Mutating a nanobody against a Roseobacteraceae Hpt domain-containing protein

Target, an Hpt domain-containing protein (possibly one domain of it): MIDWNRVKILRTELGAENFADVVGLFLDEMETELPKLPHADTQSELVDLLHFLKGGALNLGFAEFSELCRDGETKATGHGPQDVNIRQIVASYHQSRACFVDGLDKIDTD

Starting nanobody: QVQLVESGGGLVQVGGSLRLSCVVSGSDFDDSTVGWYRQAPGKRREMVADIFPRGGTLYAGSVKGRFTISRDNAKKTSYLQMNNVKPEDTGVYYCRLLYDEDYWGQGTQVTVSS

In silico complex, binder last:
Amino acid sequence: MIDWNRVKILRTELGAENFADVVGLFLDEMETELPKLPHADTQSELVDLLHFLKGGALNLGFAEFSELCRDGETKATGHGPQDVNIRQIVASYHQSRACFVDGLDKIDTD
Amino acid sequence: QVQLVESGGGLVQVGGSLRLSCVVSGSDFDDSTVGWYRQAPGKRREMVADIFPRGGTLYAGSVKGRFTISRDNAKKTSYLQMNNVKPEDTGVYYCRLLYDEDYWGQGTQVTVSS
Repeated sequence: MIDWNRVKILRTELGAENFADVVGLFLDEMETELPKLPHADTQSELVDLLHFLKGGALNLGFAEFSELCRDGETKATGHGPQDVNIRQIVASYHQSRACFVDGLDKIDTD
Repeated sequence: QVQLVESGGGLVQVGGSLRLSCVVSGSDFDDSTVGWYRQAPGKRREMVADIFPRGGTLYAGSVKGRFTISRDNAKKTSYLQMNNVKPEDTGVYYCRLLYDEDYWGQGTQVTVSS
């Protein structure tokens, strides 16, 4: 669900003093955009939202969520927006966020 | 392919100002986080500022209130405005693009002299 190697790389590059704030902004921007998914009125809007969410997800190592965003982007583009399982994508975000928060302390103890 | 080119570095006097630019070629600039990092001689590379796709900004404590990060998505360019520079701001400044992979520029030298 979470690519913890990516999370550790990000933390090393940012430094411990900046990591929490940067993570907070990634989460904040995704959580501002995520509720727009059920209300996307056009194929273009849905594709743009999923592309944005995929980017934030990749940076935080939300591997499963990022794959669902990528698959949704592909389906919206090729098959049409009606084939995108919005509920599954939104649920995956919340599950990933919970797993990420619970696991953060474990990557720091050593 | 993604390329990042920094410019605007040089010699600046203590208390002076300098503006750095990072021009990005390739895809995904608009949805990427852009960061500025610096490395002083003998030190590790450290984060200076980040700007997020929707406009959120973060600054290292040592530069907060003195530096301003911005982006122009139409020009695919990020700027770092450095004001009231100090000797400890001396170093090589790198821009970084975060989306699916980490991309780094070659760096631009900033030297603060008294």

The site lies on the target's helices, where hydrophobic Val22, Leu25, Phe26 and Phe52 are joined by polar Glu13, Glu29, Glu33, His51 and Asn59. The binder's CDR1 loop meets target Phe26, His51 and Phe52, CDR2 lies mainly along the stretch from Asp21 to Glu33, and CDR3 reaches Arg6, Glu13, His51 and Asn59. Numbering is sequential along each chain and follows no antibody scheme.

Every structure here, and every gain, loss or tie, is a computational estimate rather than a measurement. Each trial mutates the reference, meaning the best design so far.

1. Is the variant with arginine in place of Pro53 a stronger binder than the reference? Prediction: No, far weaker. This CDR2 proline rests against target Phe52, and with arginine no reliable complex emerges. A flexible, charged chain probably replaces neither the ring's compact packing nor its hold on the loop's shape.

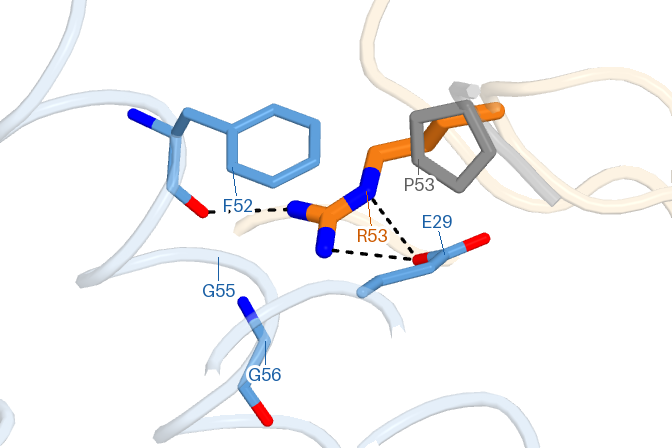
Arginine in place of Pro53 near target Glu29 and Phe52, with the old side chain gray, the new one orange and target residues blue. Only one of the repeated predictions is pictured each time, with dashes for its possible hydrogen bonds; only those that persist from model to model count as bonds in the text.

2. Does the variant with histidine in place of Arg54 bind less well than the reference? Prediction: Yes, much less well. In CDR2, Arg54 lies against target Glu29, Glu33 and Phe52, with a salt bridge to Glu33 and a backbone hydrogen bond to Glu29. The variant cannot be placed with confidence. Histidine, shorter and mostly neutral, likely lacks the reach and charge for this acidic patch.

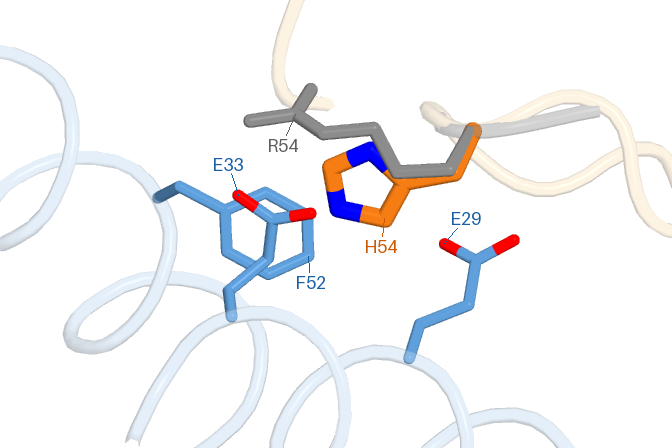
Histidine in place of Arg54, with target Glu29, Glu33 and Phe52.

3. Is binding preserved, improved or reduced with leucine in place of the binder's Phe52? Prediction: Improved, and the mutation is kept. The CDR2 phenylalanine contacts target Val22, Leu25, Phe26 and Glu29. Leucine retains all but Val22, while binder Leu58 gains contact with target Asn18. A smaller side chain that is still hydrophobic may let the loop settle more comfortably.

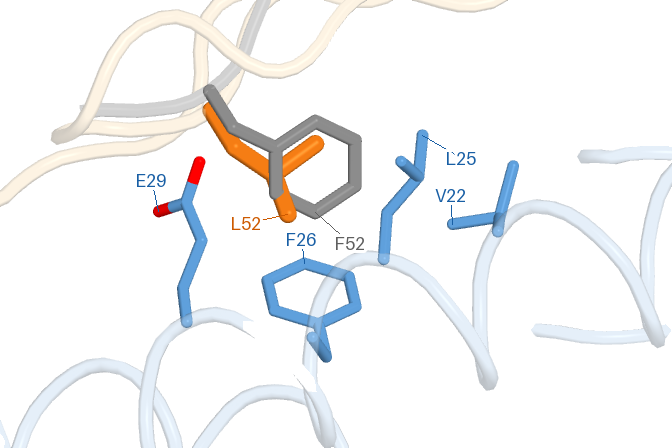
Leucine in place of binder Phe52, with target Val22, Leu25, Phe26 and Glu29.

4. With serine in place of Gly56, how well does the nanobody bind? Prediction: Probably better than before, so serine joins the reference. This CDR2 glycine offers only a backbone hydrogen bond to target Glu29. Serine keeps it, adds a side-chain bond to the same residue, and packs against target Leu25 and Glu29, which plausibly explains the gain.

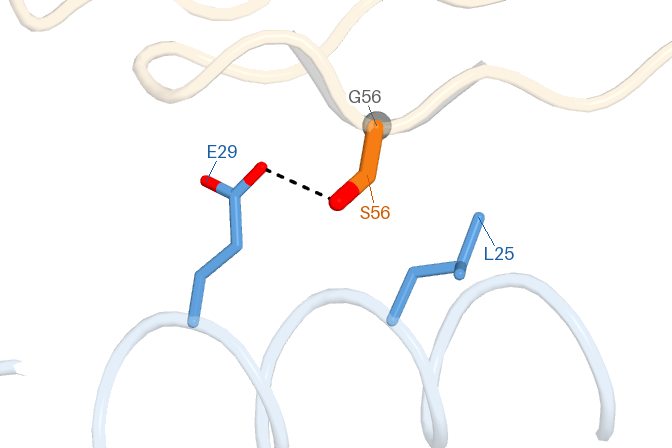
Serine in place of Gly56, with target Leu25 and Glu29.

5. Is the variant with tyrosine in place of Asp100 a stronger binder than the reference? Prediction: No, much weaker. Asp100, in CDR3, only grazes target Leu58. The variant docks differently, with Tyr100 against target Arg87 and Val90, outside the original site. The aspartate's faint contact does not explain so large a change.

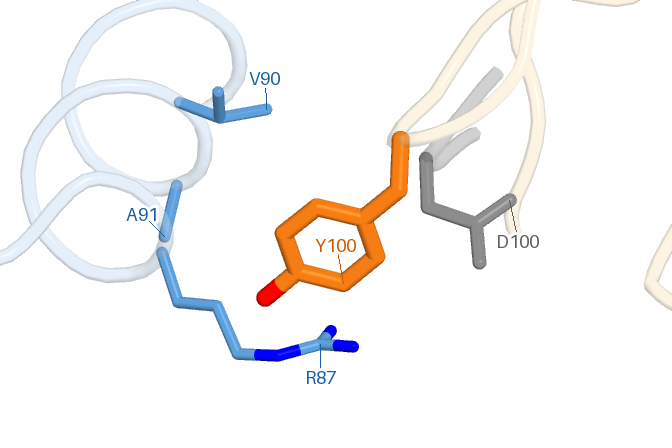
Tyrosine in place of Asp100, with target Arg87, Val90 and Ala91.

6. Does the variant with arginine in place of Leu52 bind less well than the reference? Prediction: Yes, far less well. Leu52 sits against target Leu25, Phe26 and Glu29, whereas arginine yields no convincing arrangement. Burying a charge against two hydrophobic residues probably costs more than pairing with Glu29 could repay.

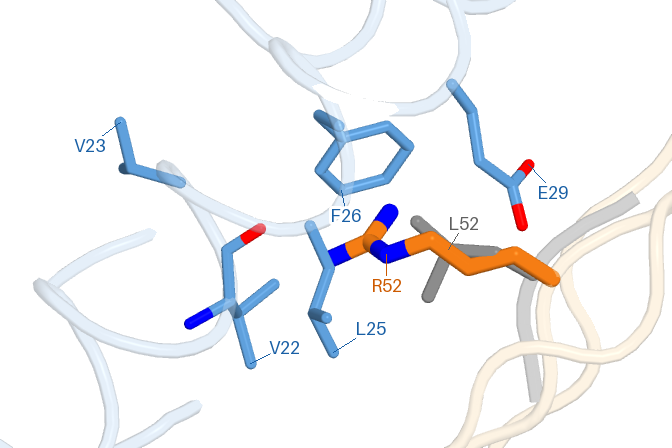
Arginine in place of Leu52, with target Val22, Leu25, Phe26 and Glu29.

7. Is binding preserved, improved or reduced with leucine in place of Asp100? Prediction: Greatly reduced. The aspartate hardly reaches target Leu58, yet with leucine the binder's position becomes uncertain. A hydrophobic side chain might seem to suit that neighbor, and the contacts leave the loss unexplained.

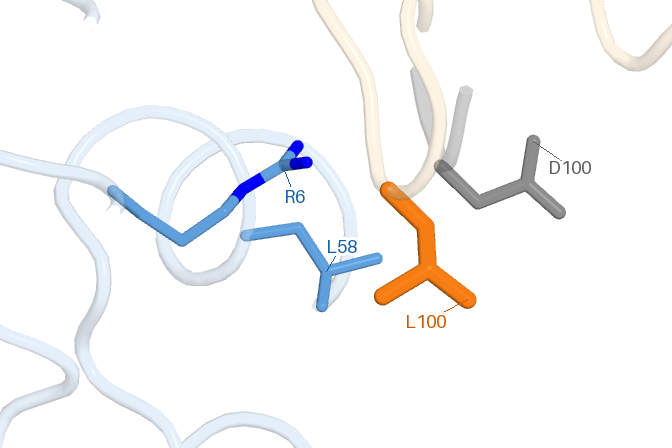
Leucine in place of Asp100, with target Arg6 and Leu58.

8. With aspartate in place of Leu98, how well does the nanobody bind? Prediction: Probably far less well than before. This CDR3 leucine leans on target Asn59, and the variant finds no dependable fit. A carboxylate is costly to strip of water, which may make it unsuitable so close to the target's surface.

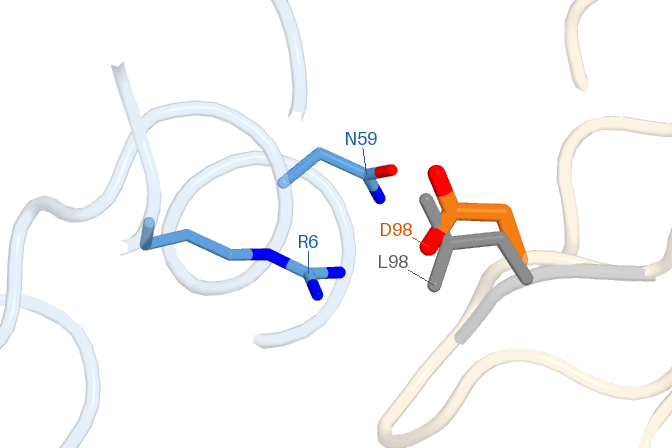
Aspartate in place of Leu98, with target Arg6 and Asn59.

9. Is the variant with asparagine in place of Tyr99 a stronger binder than the reference? Prediction: No, far weaker. Tyr99, in CDR3, hydrogen-bonds to the side chain and backbone of target His51 and covers His51, Lys54 and Gly55. Asparagine gives no well-defined complex. It can form hydrogen bonds too, but is probably too short to span this surface.

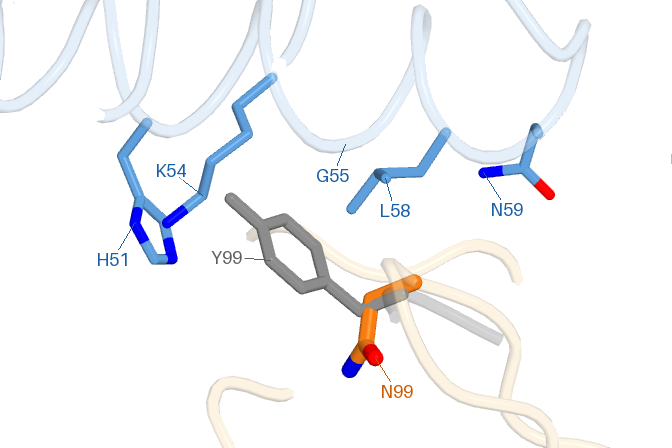
Asparagine in place of Tyr99, with target His51, Lys54 and Gly55.

10. Does the variant with tryptophan in place of Tyr99 bind less well than the reference? Prediction: Yes, much less well. Tryptophan gives up the contacts with target His51, Lys54 and Gly55 and merely brushes target Leu58 and Asn59. A salt bridge gained between binder Asp102 and target Arg6 does not compensate. Tyrosine's size and hydroxyl seem to matter beyond aromatic character alone.

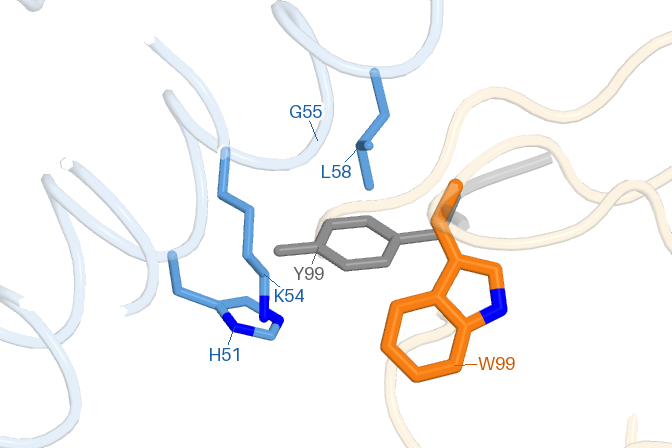
Tryptophan in place of Tyr99, with target His51, Lys54, Gly55 and Leu58.

11. Is binding preserved, improved or reduced with tyrosine in place of Asp31? Prediction: Improved, and this variant becomes the reference. Both side chains reach from CDR1 to target His51 and Phe52, but tyrosine also touches and hydrogen-bonds to target Asp48. Binder Asp102 gains a salt bridge with target Arg6. The ring likely suits its aromatic neighbors, while the hydroxyl can donate a bond that aspartate cannot.

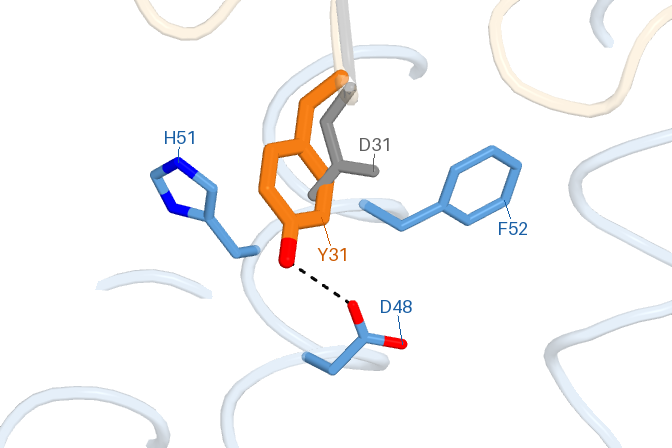
Tyrosine in place of Asp31, with target Asp48, His51 and Phe52.

12. With leucine in place of Tyr31 and asparagine in place of Arg54, how well does the nanobody bind? Prediction: Probably far less well than before. In the reference, Tyr31 hydrogen-bonds to target Asp48, and Arg54 forms salt bridges with target Glu33 and Asp48. Leucine has no hydroxyl, asparagine has no charge, and no trustworthy complex results. Either mutation, or both, could be responsible.

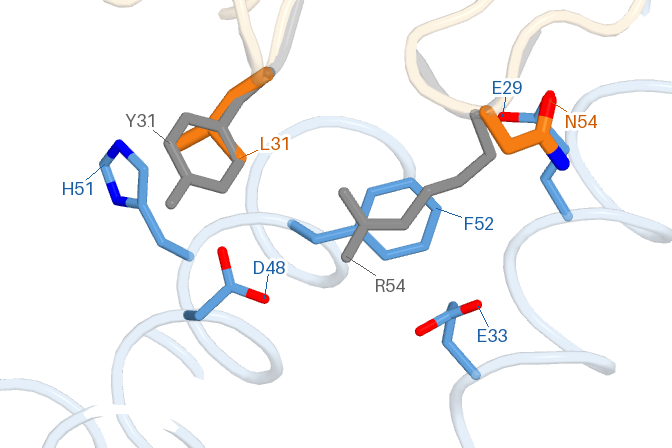
Leucine in place of Tyr31 and asparagine in place of Arg54, with target Glu29, Glu33, Asp48, His51 and Phe52.

13. Is the variant with tyrosine in place of Asp28 a stronger binder than the reference? Prediction: No, weaker. Asp28, in CDR1, touches and hydrogen-bonds to target His51, while tyrosine makes no lasting contact. A short hydrogen-bond acceptor appears better placed to meet this histidine than a bulky ring.

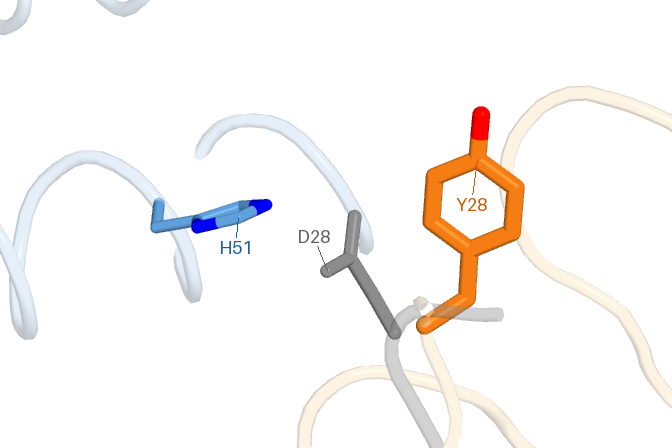
Tyrosine in place of Asp28, with target His51.

14. Does the variant with isoleucine in place of the binder's Leu58 bind less well than the reference? Prediction: No, about as well, and the reference keeps leucine. At this CDR2 position, both isomers contact target Asp21, Val22 and Leu25, suggesting that the surface accepts either branching pattern.

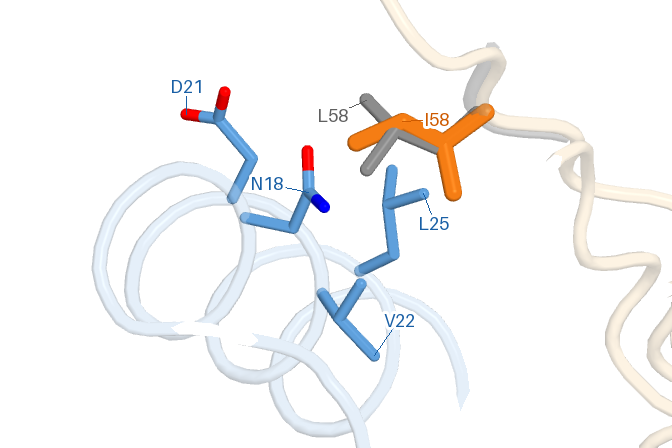
Isoleucine in place of binder Leu58, with target Asn18, Asp21, Val22 and Leu25.

15. Is binding preserved, improved or reduced with lysine in place of Thr57 and tyrosine in place of Asp100? Prediction: Improved, and both are carried forward. Position 57, in CDR2, skims target Leu25 before and after, while position 100 goes from grazing target Leu58 to no consistent contact. The binder's framework Tyr37 gains a hydrogen bond to the backbone of target Glu13. Meanwhile, binder Leu98 loosens from target Asn59, and Tyr99 loses target Gly55 and its bond to the His51 backbone.

The more positive net charge may suit this acidic site, but the contacts offer no clear explanation and neither mutation can take the credit alone. Tyr100 fares very poorly in trial 5, without Tyr31 or Lys57, so its effect seems to depend on context.

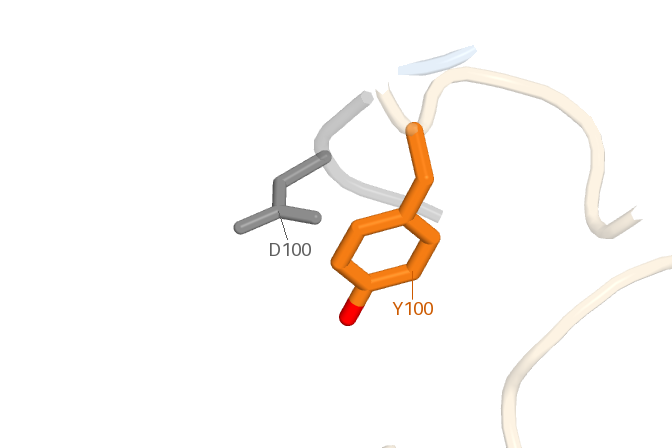
Tyrosine in place of Asp100, with no target residue close enough to be drawn.

16. With arginine in place of Tyr31, how well does the nanobody bind? Prediction: Probably much less well than before. Tyr31 bonds to target Asp48 and lies against target His51 and Phe52, whereas the variant has no secure placement. Arginine could in principle pair with Asp48, but it probably fits the aromatic neighbors poorly and may repel binder Arg54, which already engages that aspartate.

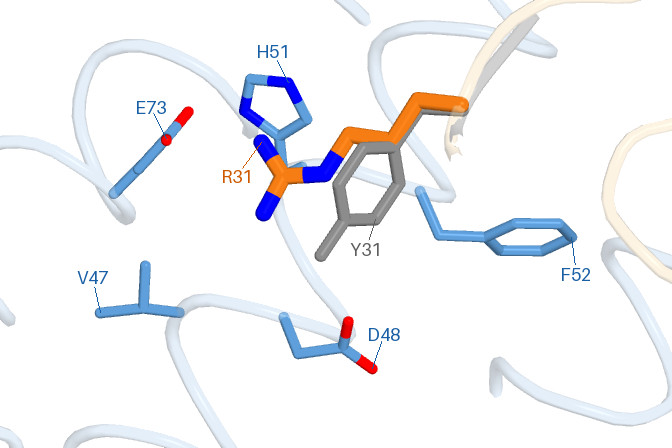
Arginine in place of Tyr31, with target Asp48, His51 and Phe52.

17. Is the variant with valine in place of Leu52 a stronger binder than the reference? Prediction: No, far weaker. Valine still meets target Leu25, Phe26 and Glu29, but other contacts shift. Binder Arg54 moves a salt bridge from target Asp48 to Glu29 and touches target Thr32. Binder Tyr31 stops packing against Asp48, Tyr37 loses its bond to target Glu13, and binder Arg96 nears the like-charged target Arg6. The shorter, beta-branched side chain may pull the interface out of alignment.

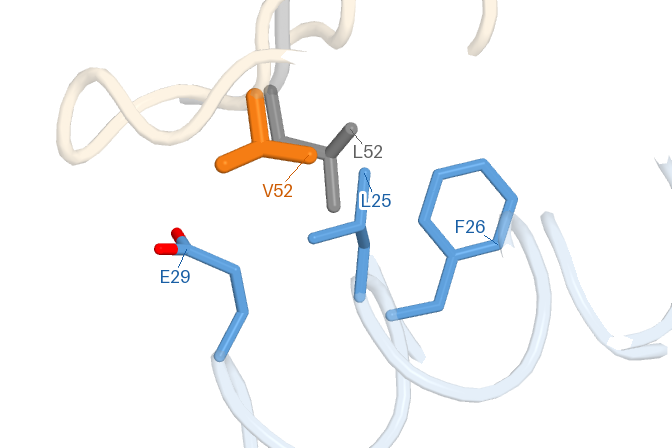
Valine in place of Leu52, with target Leu25, Phe26 and Glu29.

18. Does the variant with aspartate in place of Tyr31 and phenylalanine in place of Leu98 bind less well than the reference? Prediction: Yes, far less well. The binder docks differently, and position 31 loses target Asp48, His51 and Phe52. Leu98 lightly touches target Leu10, Glu13, Leu14, Phe26 and Asn59, whereas Phe98 lands on target Glu31, Leu34, Pro35 and His94. Earlier designs hold the site with Asp31, so crowding by phenylalanine may contribute, although this trial does not separate the two.

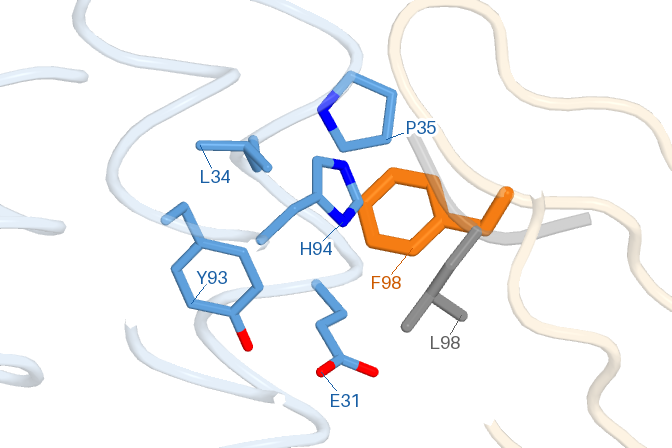
Phenylalanine in place of Leu98, with target Glu31, Leu34, Pro35 and His94.

The best design comes from trial 15. It carries Tyr31, Leu52, Ser56, Lys57 and Tyr100 and is predicted to bind far better than the starting nanobody.

Final sequence: QVQLVESGGGLVQVGGSLRLSCVVSGSDFDYSTVGWYRQAPGKRREMVADILPRGSKLYAGSVKGRFTISRDNAKKTSYLQMNNVKPEDTGVYYCRLLYYEDYWGQGTQVTVSS

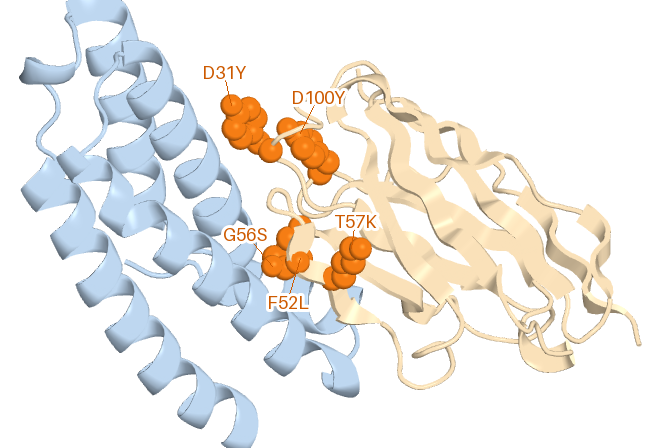
The final complex, with the target pale blue, the binder pale orange and side chains that differ from the start as orange spheres.

The predictions favor a CDR2 that serves both the hydrophobic and the acidic parts of this target. Binder Leu52 covers target Leu25 and Phe26, Pro53 meets target Phe52, and Ser56 offers a small hydroxyl to target Glu29. Binder Arg54 supplies a long, positive side chain for target Glu33 and Asp48, and position 58 takes leucine or isoleucine.

In CDR1, they favor Asp28 to hydrogen-bond with target His51, and Tyr31 to span target Asp48, His51 and Phe52. In CDR3, they favor keeping aliphatic Leu98 and aromatic Tyr99, which ends up against target Arg6, Leu58 and Asn59. Binder Lys57 and Tyr100 are supported only as a pair.

The predictions disfavor arginine at binder positions 31, 52 and 53, so an acidic site is no reason to add positive charge everywhere. They also disfavor tyrosine at 28, histidine at 54, aspartate at 98, asparagine at 99, and leucine or tyrosine alone at 100. Even close relatives, such as valine at 52 and tryptophan at 99, are expected to bind much less well.